# Designing a minibinder for Exocyst complex component 1

Target, Exocyst complex component 1: MTAIKHALQRDIFTPNDERLLSIVNVCKAGKKKKNCFLCATVTTERPVQVKVVKVKKSDKGDFYKRQIAWALRDLAVVDAKDAIKENPEFDLHFEKIYKWVASSTAEKNAFISCIWKLNQRYLRKKIDFVNVSSQLLEGKVK

Starting binder: NLEADLYEARLMERELARMFDYLLENNDEAVYQRKQRLLRRYRRLRRRIQQQQEEEDDEEGEGNQ

All structures and effects on binding here are computed predictions, not measurements.

## The middle of the interface

Does the binder become worse with leucine in place of Glu13 and asparagine in place of Leu24?

Result: Yes, it is predicted to bind far worse than the parent, here the starting design. The mutant has no reliable docked structure. In the parent, Glu13 only grazes the target's Arg10, while Leu24 rests on the target's Val42, Thr44 and Val48. Polar asparagine plausibly suits that greasy patch poorly, though the swaps are not separated.

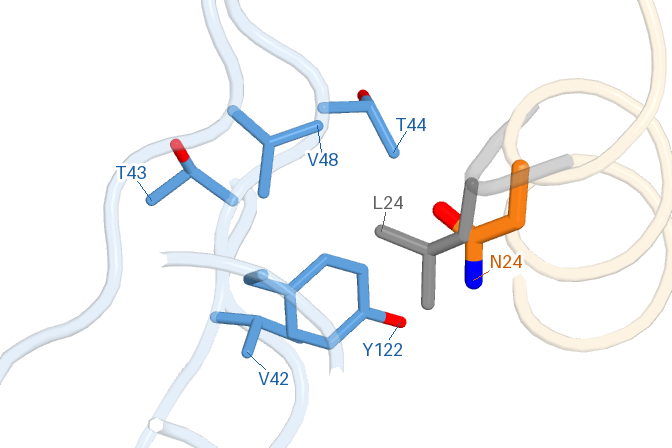
Asparagine in place of Leu24, laid onto the parent's pose near the target's Val42, Thr44 and Val48, with the old side chain gray, the new one orange and target residues blue. Only one of the repeated predictions is pictured each time, with dashes for its possible hydrogen bonds; the text goes by what most predictions agree on, which may be fewer bonds.

Should we worry about tryptophan in place of the binder's Tyr32 and glutamine in place of Lys35?

Result: Yes, predicted binding falls sharply. No convincing complex emerges. The parent's Tyr32 lies against the target's Arg46, and Lys35 forms a salt bridge with the target's Asp17 and a hydrogen bond to its Thr44. Neutral glutamine cannot keep a salt bridge, but tryptophan's bulk could also be responsible.

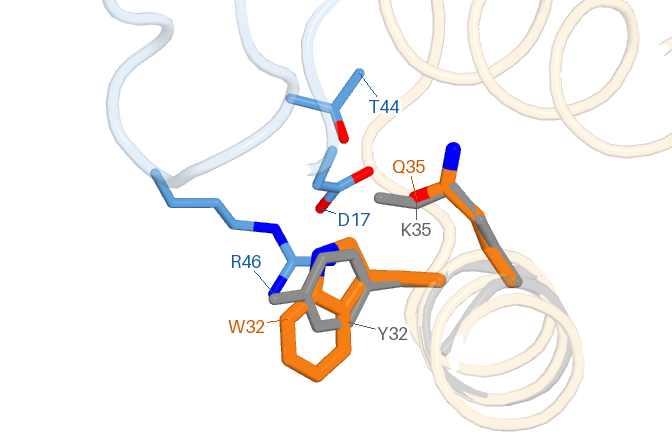
Tryptophan in place of Tyr32 and glutamine in place of Lys35, laid onto the parent's pose near the target's Asp17, Thr44 and Arg46.

Do lysine in place of Phe20 and leucine in place of Arg43 make a better binder?

Result: No, a much worse one is predicted. The mutant's placement is uncertain. The parent's Phe20 covers the target's Glu18, Arg19 and Val42 through Thr44, while Arg43 hydrogen-bonds to the backbone of the target's Pro15. Lysine brings charge where a broad nonpolar ring sat, and leucine's side chain cannot donate a hydrogen bond. Either could matter.

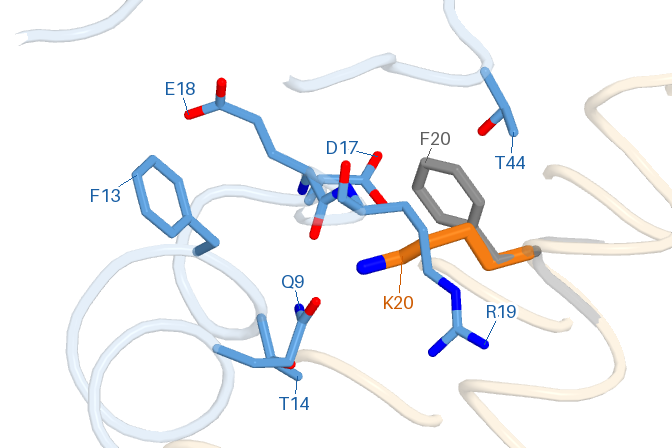
Lysine in place of Phe20, laid onto the parent's pose near the target's Glu18, Arg19 and Thr44.

## The first helix beside the target's Gln9 and Arg10

How would binding shift with isoleucine in place of the binder's Glu13?

Result: It would likely weaken. Isoleucine sits more closely against the target's Arg10 than glutamate does, and the binder's Tyr42 gains a hydrogen bond to that arginine's backbone. These added contacts do not explain the decline. Losing a negative charge near an arginine is one possible cause.

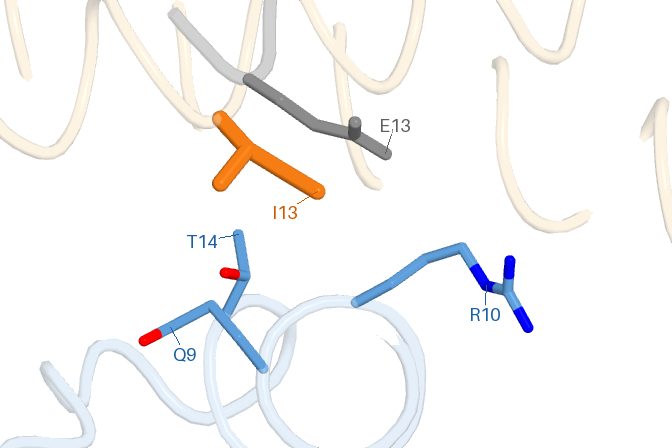
Isoleucine in place of Glu13, with the target's Gln9, Arg10 and Thr14.

Is the binder worse than the parent with leucine in place of Ala17?

Result: No, it is predicted to bind better, and this mutant becomes the parent. Alanine scarcely reaches the target's Arg19, whereas leucine nestles against both Arg19 and the target's Gln9. Long polar side chains have nonpolar stems, which leucine probably exploits. The binder's Glu13 also gains hydrogen bonds to the target's Thr14 and Arg10 backbone, although Leu24 slips off the target's Thr44.

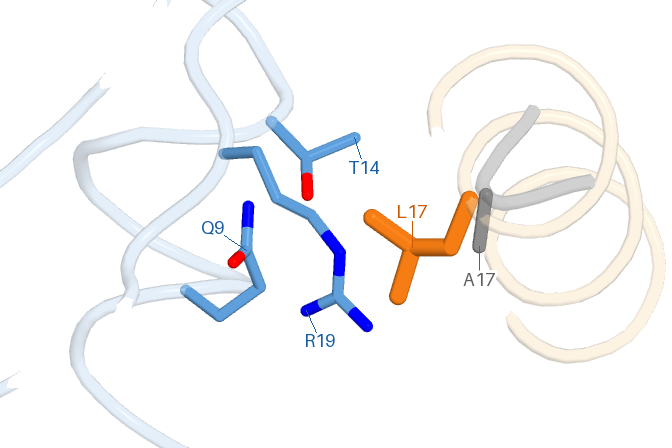
Leucine in place of Ala17, with the target's Gln9, Thr14 and Arg19.

Is there reason to fear asparagine in place of the binder's Glu13 and histidine in place of Arg43?

Result: Yes, binding is predicted to worsen greatly. Asn13 still reaches the target's Arg10 backbone but loses the hydrogen bond to its Thr14. His43 keeps the bond to the target's Pro15 backbone, while the binder's Phe20 leaves the target's Val42 and Thr43. Both swaps shorten a side chain and probably remove a charge, so preserving a backbone bond may not be enough.

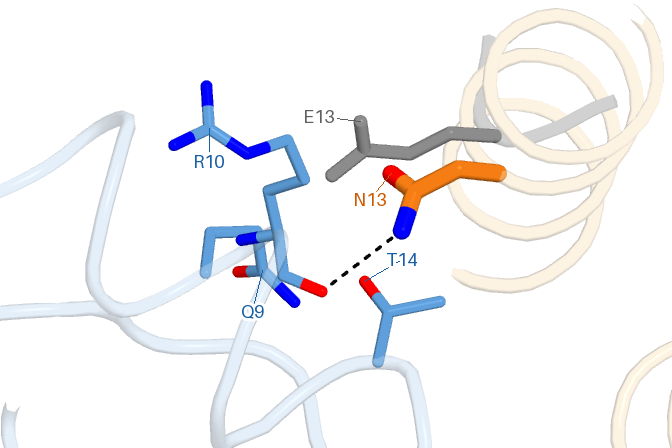
Asparagine in place of Glu13, with the target's Gln9, Arg10 and Thr14.

## The binder's loop and the surface around the target's Thr14

Do lysine in place of Asn26 and phenylalanine in place of Arg43 improve the binder?

Result: No, predicted binding is far poorer. In the binder's loop, Asn26 brushes the target's Arg46, and lysine finds no lasting partner. Phe43 leans on the target's Pro15 but cannot hydrogen-bond to its backbone. The binder's Glu13 and Phe20 also lose contacts. Nonpolar contact may be a poor substitute for Arg43, though the lysine could share the blame.

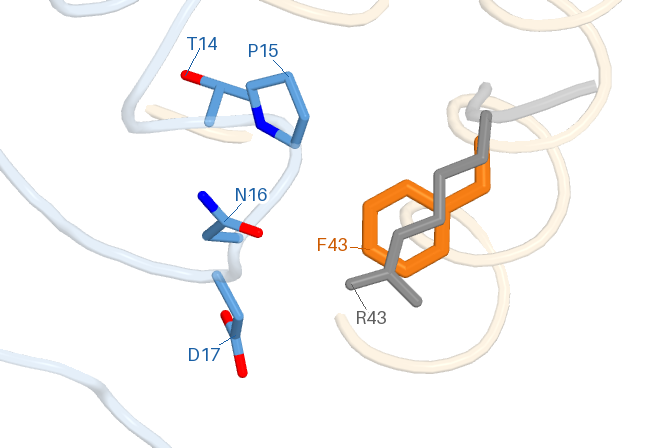
Phenylalanine in place of Arg43, with the target's Thr14, Pro15, Asn16 and Asp17.

What happens to binding with proline in place of the binder's Asn27 and tryptophan in place of Tyr42?

Result: It would probably strengthen, and both swaps carry forward. Pro27 settles against the target's Arg46, which the parent's asparagine hardly meets. Trp42 lies on the target's Thr14 and Pro15, as tyrosine does, and the binder's Leu24 gains a backbone hydrogen bond with the target's Arg121. Proline may stiffen the loop and tryptophan may cover more surface, but neither is tested alone.

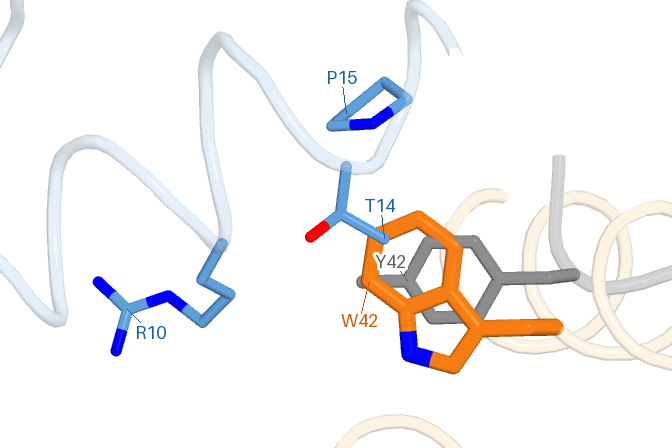
Tryptophan in place of Tyr42, with the target's Arg10, Thr14 and Pro15.

Does the binder fall behind the parent with asparagine in place of Glu13 and isoleucine in place of Leu17?

Result: Yes, weaker binding is expected. Asn13 keeps a hydrogen bond to the target's Thr14 but lets go of its Arg10. Ile17 touches the target's Gln9 but no longer its Arg19, and the binder's Phe20 and Lys35 lose some packing. Isoleucine branches nearer the backbone than leucine, so shape may count here alongside the charge lost at position 13.

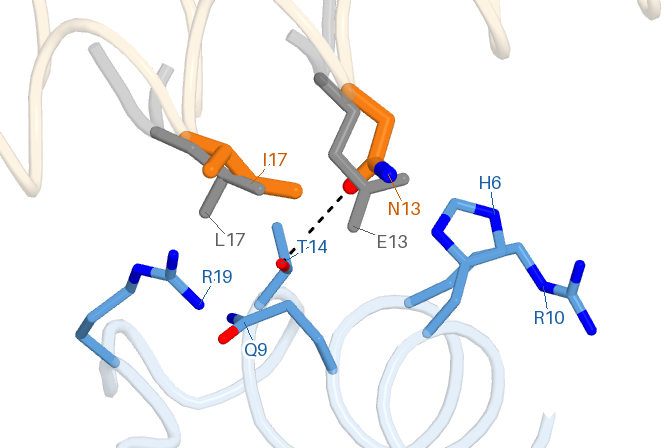
Asparagine in place of Glu13 and isoleucine in place of Leu17, with the target's Gln9, Arg10, Thr14 and Arg19.

## The strands around the target's Arg19 and Val42

Should lysine in place of the binder's Phe20 and lysine in place of Arg43 worry us?

Result: Yes, a steep drop in binding is predicted. No dependable binding arrangement is found. Position 43 stays positive this time, yet the mutant fares badly, like the earlier one with Lys20. That casts suspicion on losing the ring that spans the target's Asp17 to Arg19 and Val42 to Thr44, without clearing Lys43.

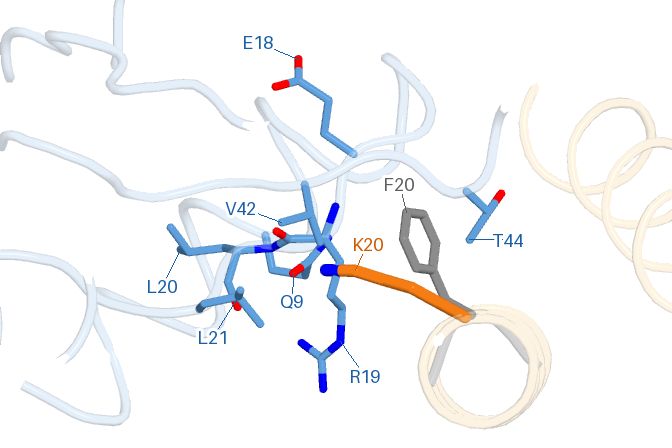
Lysine in place of Phe20, laid onto the parent's pose near the target's Glu18, Arg19, Val42 and Thr44.

Is the binder better with leucine in place of Phe20 and isoleucine in place of Leu23?

Result: No, it is predicted to be worse. Ile23 touches the target's Thr44 just as leucine does. Leu20 keeps the target's Arg19 and Thr44 but gives up Asp17, Glu18, Val42 and Thr43. The shrunken footprint suggests that being nonpolar is not sufficient at position 20.

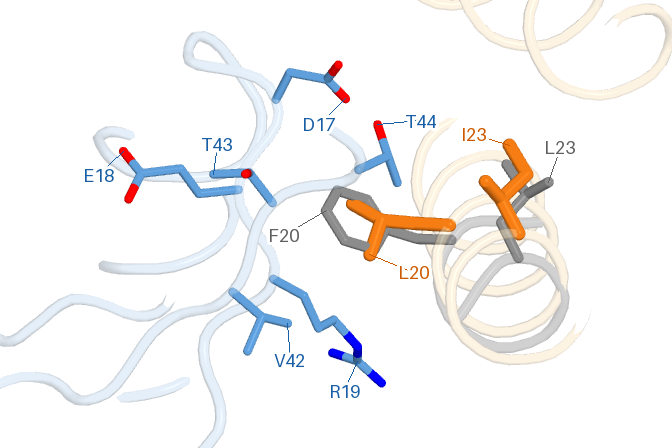
Leucine in place of Phe20 and isoleucine in place of Leu23, with the target's Asp17 to Arg19 and Val42 to Thr44.

How would the binder fare with aspartate in place of Glu13, lysine in place of Leu23 and phenylalanine in place of Leu24?

Result: Its binding would likely weaken a great deal. The modelled complex is too uncertain to read. Aspartate may be too short for Glu13's hydrogen bonds, lysine adds charge beside the target's Thr44, and phenylalanine may crowd the place Leu24 occupies on the target's Val42. Their effects cannot be told apart.

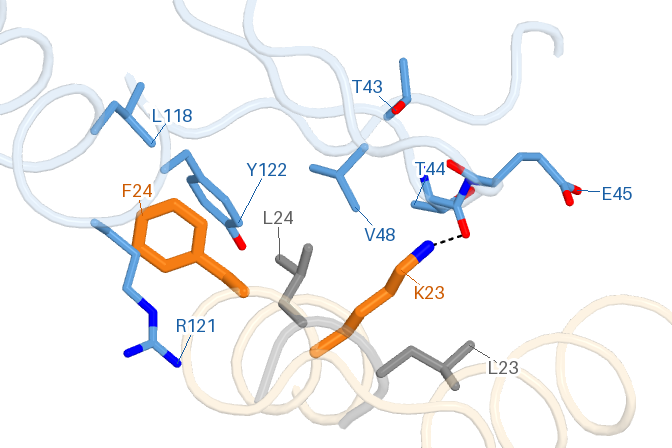
Phenylalanine in place of Leu24 and lysine in place of Leu23, with the target's Thr44, Glu45, Val48, Arg121 and Tyr122.

Is the binder worse with asparagine in place of Asp5, tryptophan in place of Phe20 and isoleucine in place of Leu24?

Result: Yes, far worse by prediction. Position 5 makes no persistent contact either way. Trp20 reaches the target's Thr14 and hydrogen-bonds to its Asp17, but leaves Val42 and Thr43. Ile24 trades the target's Thr44 for Arg19 and Tyr122, and the binder's Glu29 forms a salt bridge with the target's Arg46. These contacts do not account for so large a decline.

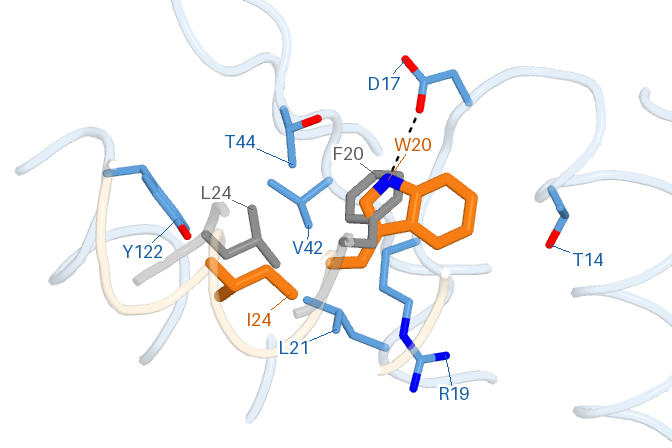
Tryptophan in place of Phe20 and isoleucine in place of Leu24, with the target's Thr14, Asp17, Arg19, Val42, Thr44 and Tyr122.

## The turn near the target's Glu45 and Arg46

Should we be concerned about valine in place of the binder's Leu23, alanine in place of Tyr32 and arginine in place of Gln36?

Result: No, binding is predicted to improve, and this mutant becomes the parent. Gln36 only skims the target's Asp17, whereas Arg36 forms a salt bridge with the target's Glu45. Tyr32 has only slight contact in the parent, and alanine has none that lasts. Position 23 stops packing on the target's Thr44, and the backbones of Val23 and Leu24 hydrogen-bond with the target's Arg46. The binder's Phe20 gains the target's Thr14 but leaves Val42 and Thr43. The new charge pair and a closer fit may both help, but no swap is isolated.

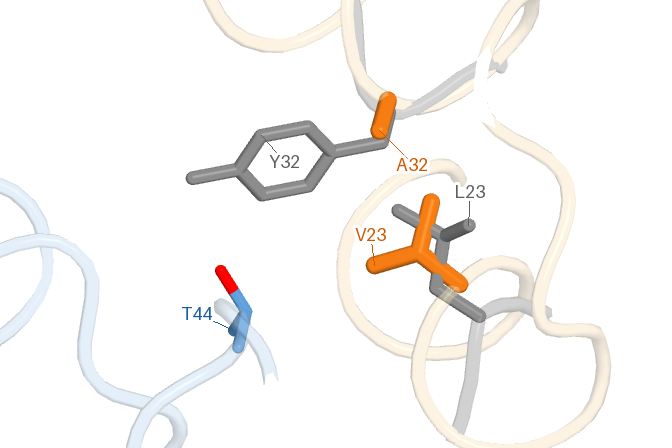
Valine in place of Leu23 and alanine in place of Tyr32, with the target's Thr44.

Do arginine in place of Glu25 and leucine in place of Pro27 give a better binder?

Result: No, predicted binding is much weaker. The mutant finds no trustworthy position on the target. The parent's Glu25 pairs with the target's Arg121, so arginine would turn attraction into repulsion. Leucine also removes the rigid proline ring lying against the target's Arg46. Both may contribute.

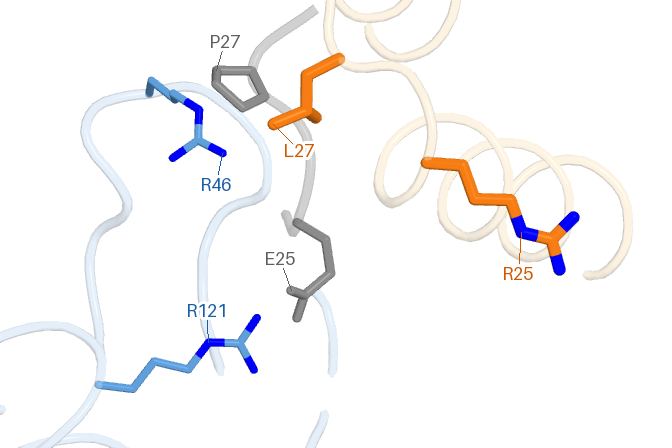
Arginine in place of Glu25 and leucine in place of Pro27, laid onto the parent's pose near the target's Arg46 and Arg121.

How would binding change with alanine in place of the binder's Leu24?

Result: It would likely weaken. Leucine fits against the target's Arg19, Val42 and Val48, and alanine loses all of that packing. Its backbone hydrogen bond also moves from the target's Arg46 to Arg121. This lone swap suggests that leucine's fit to the patch matters.

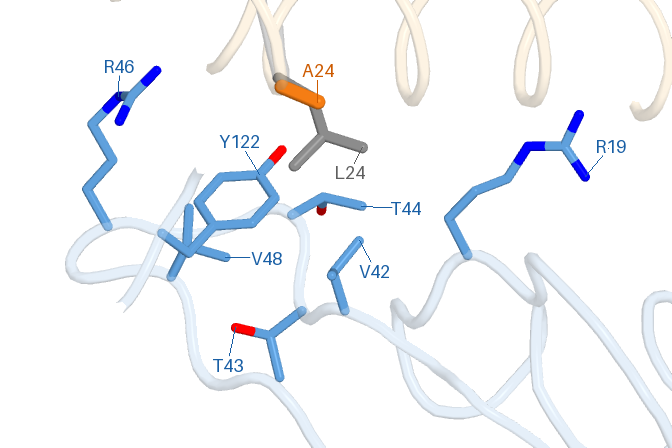
Alanine in place of Leu24, with the target's Arg19, Val42, Arg46 and Val48.

## What the target wants from a binder

The best design carries Leu17, Val23, Pro27, Ala32, Arg36 and Trp42. It is predicted to bind far better than the start, with a confidently modelled interface.

Final binder: NLEADLYEARLMERELLRMFDYVLENPDEAVAQRKRRLLRRWRRLRRRIQQQQEEEDDEEGEGNQ

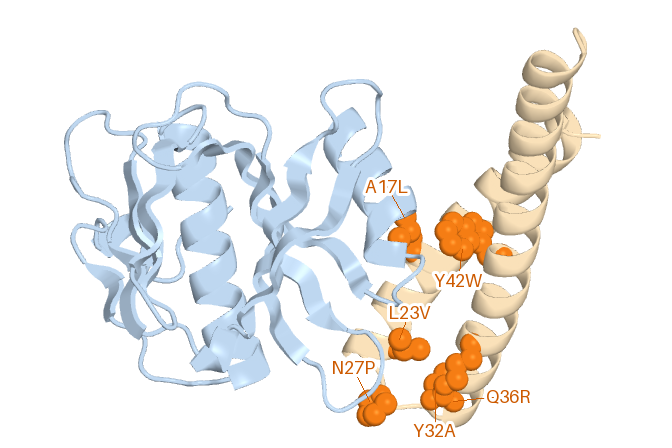
The whole final complex, with the target pale blue, the binder pale orange and side chains that differ from the start as orange spheres.

The predictions favor a closely fitted nonpolar center on the first helix: Leu17 against the target's Gln9 and Arg19, Phe20 between the target's Thr14, Arg19 and Thr44, and Leu24 on the target's Val42 and Val48. Leu17 and Leu24 have the clearest support, since each beats alanine in a single swap. Pro27 against the target's Arg46 and Trp42 over its Thr14 and Pro15 are favored as a pair. Val23, Ala32 and Arg36 are likewise favored only together.

Around that center, the predictions favor complementary charges. The binder's Asp21 and Glu25 meet the target's Arg19 and Arg121, its Lys35 and Arg36 meet the acidic Asp17 and Glu45, and its own Arg46 meets the target's Asp11. They also favor keeping Glu13 beside the target's Arg10, and Arg43 bonded to the target's Pro15 backbone.

The predictions discourage lysine or a resized side chain at binder position 20, departures from leucine at 24, replacing Glu13 or Arg43, neutralizing Lys35 and reversing the charge at 25. Most of these warnings come from combined swaps, so they are leads to test individually.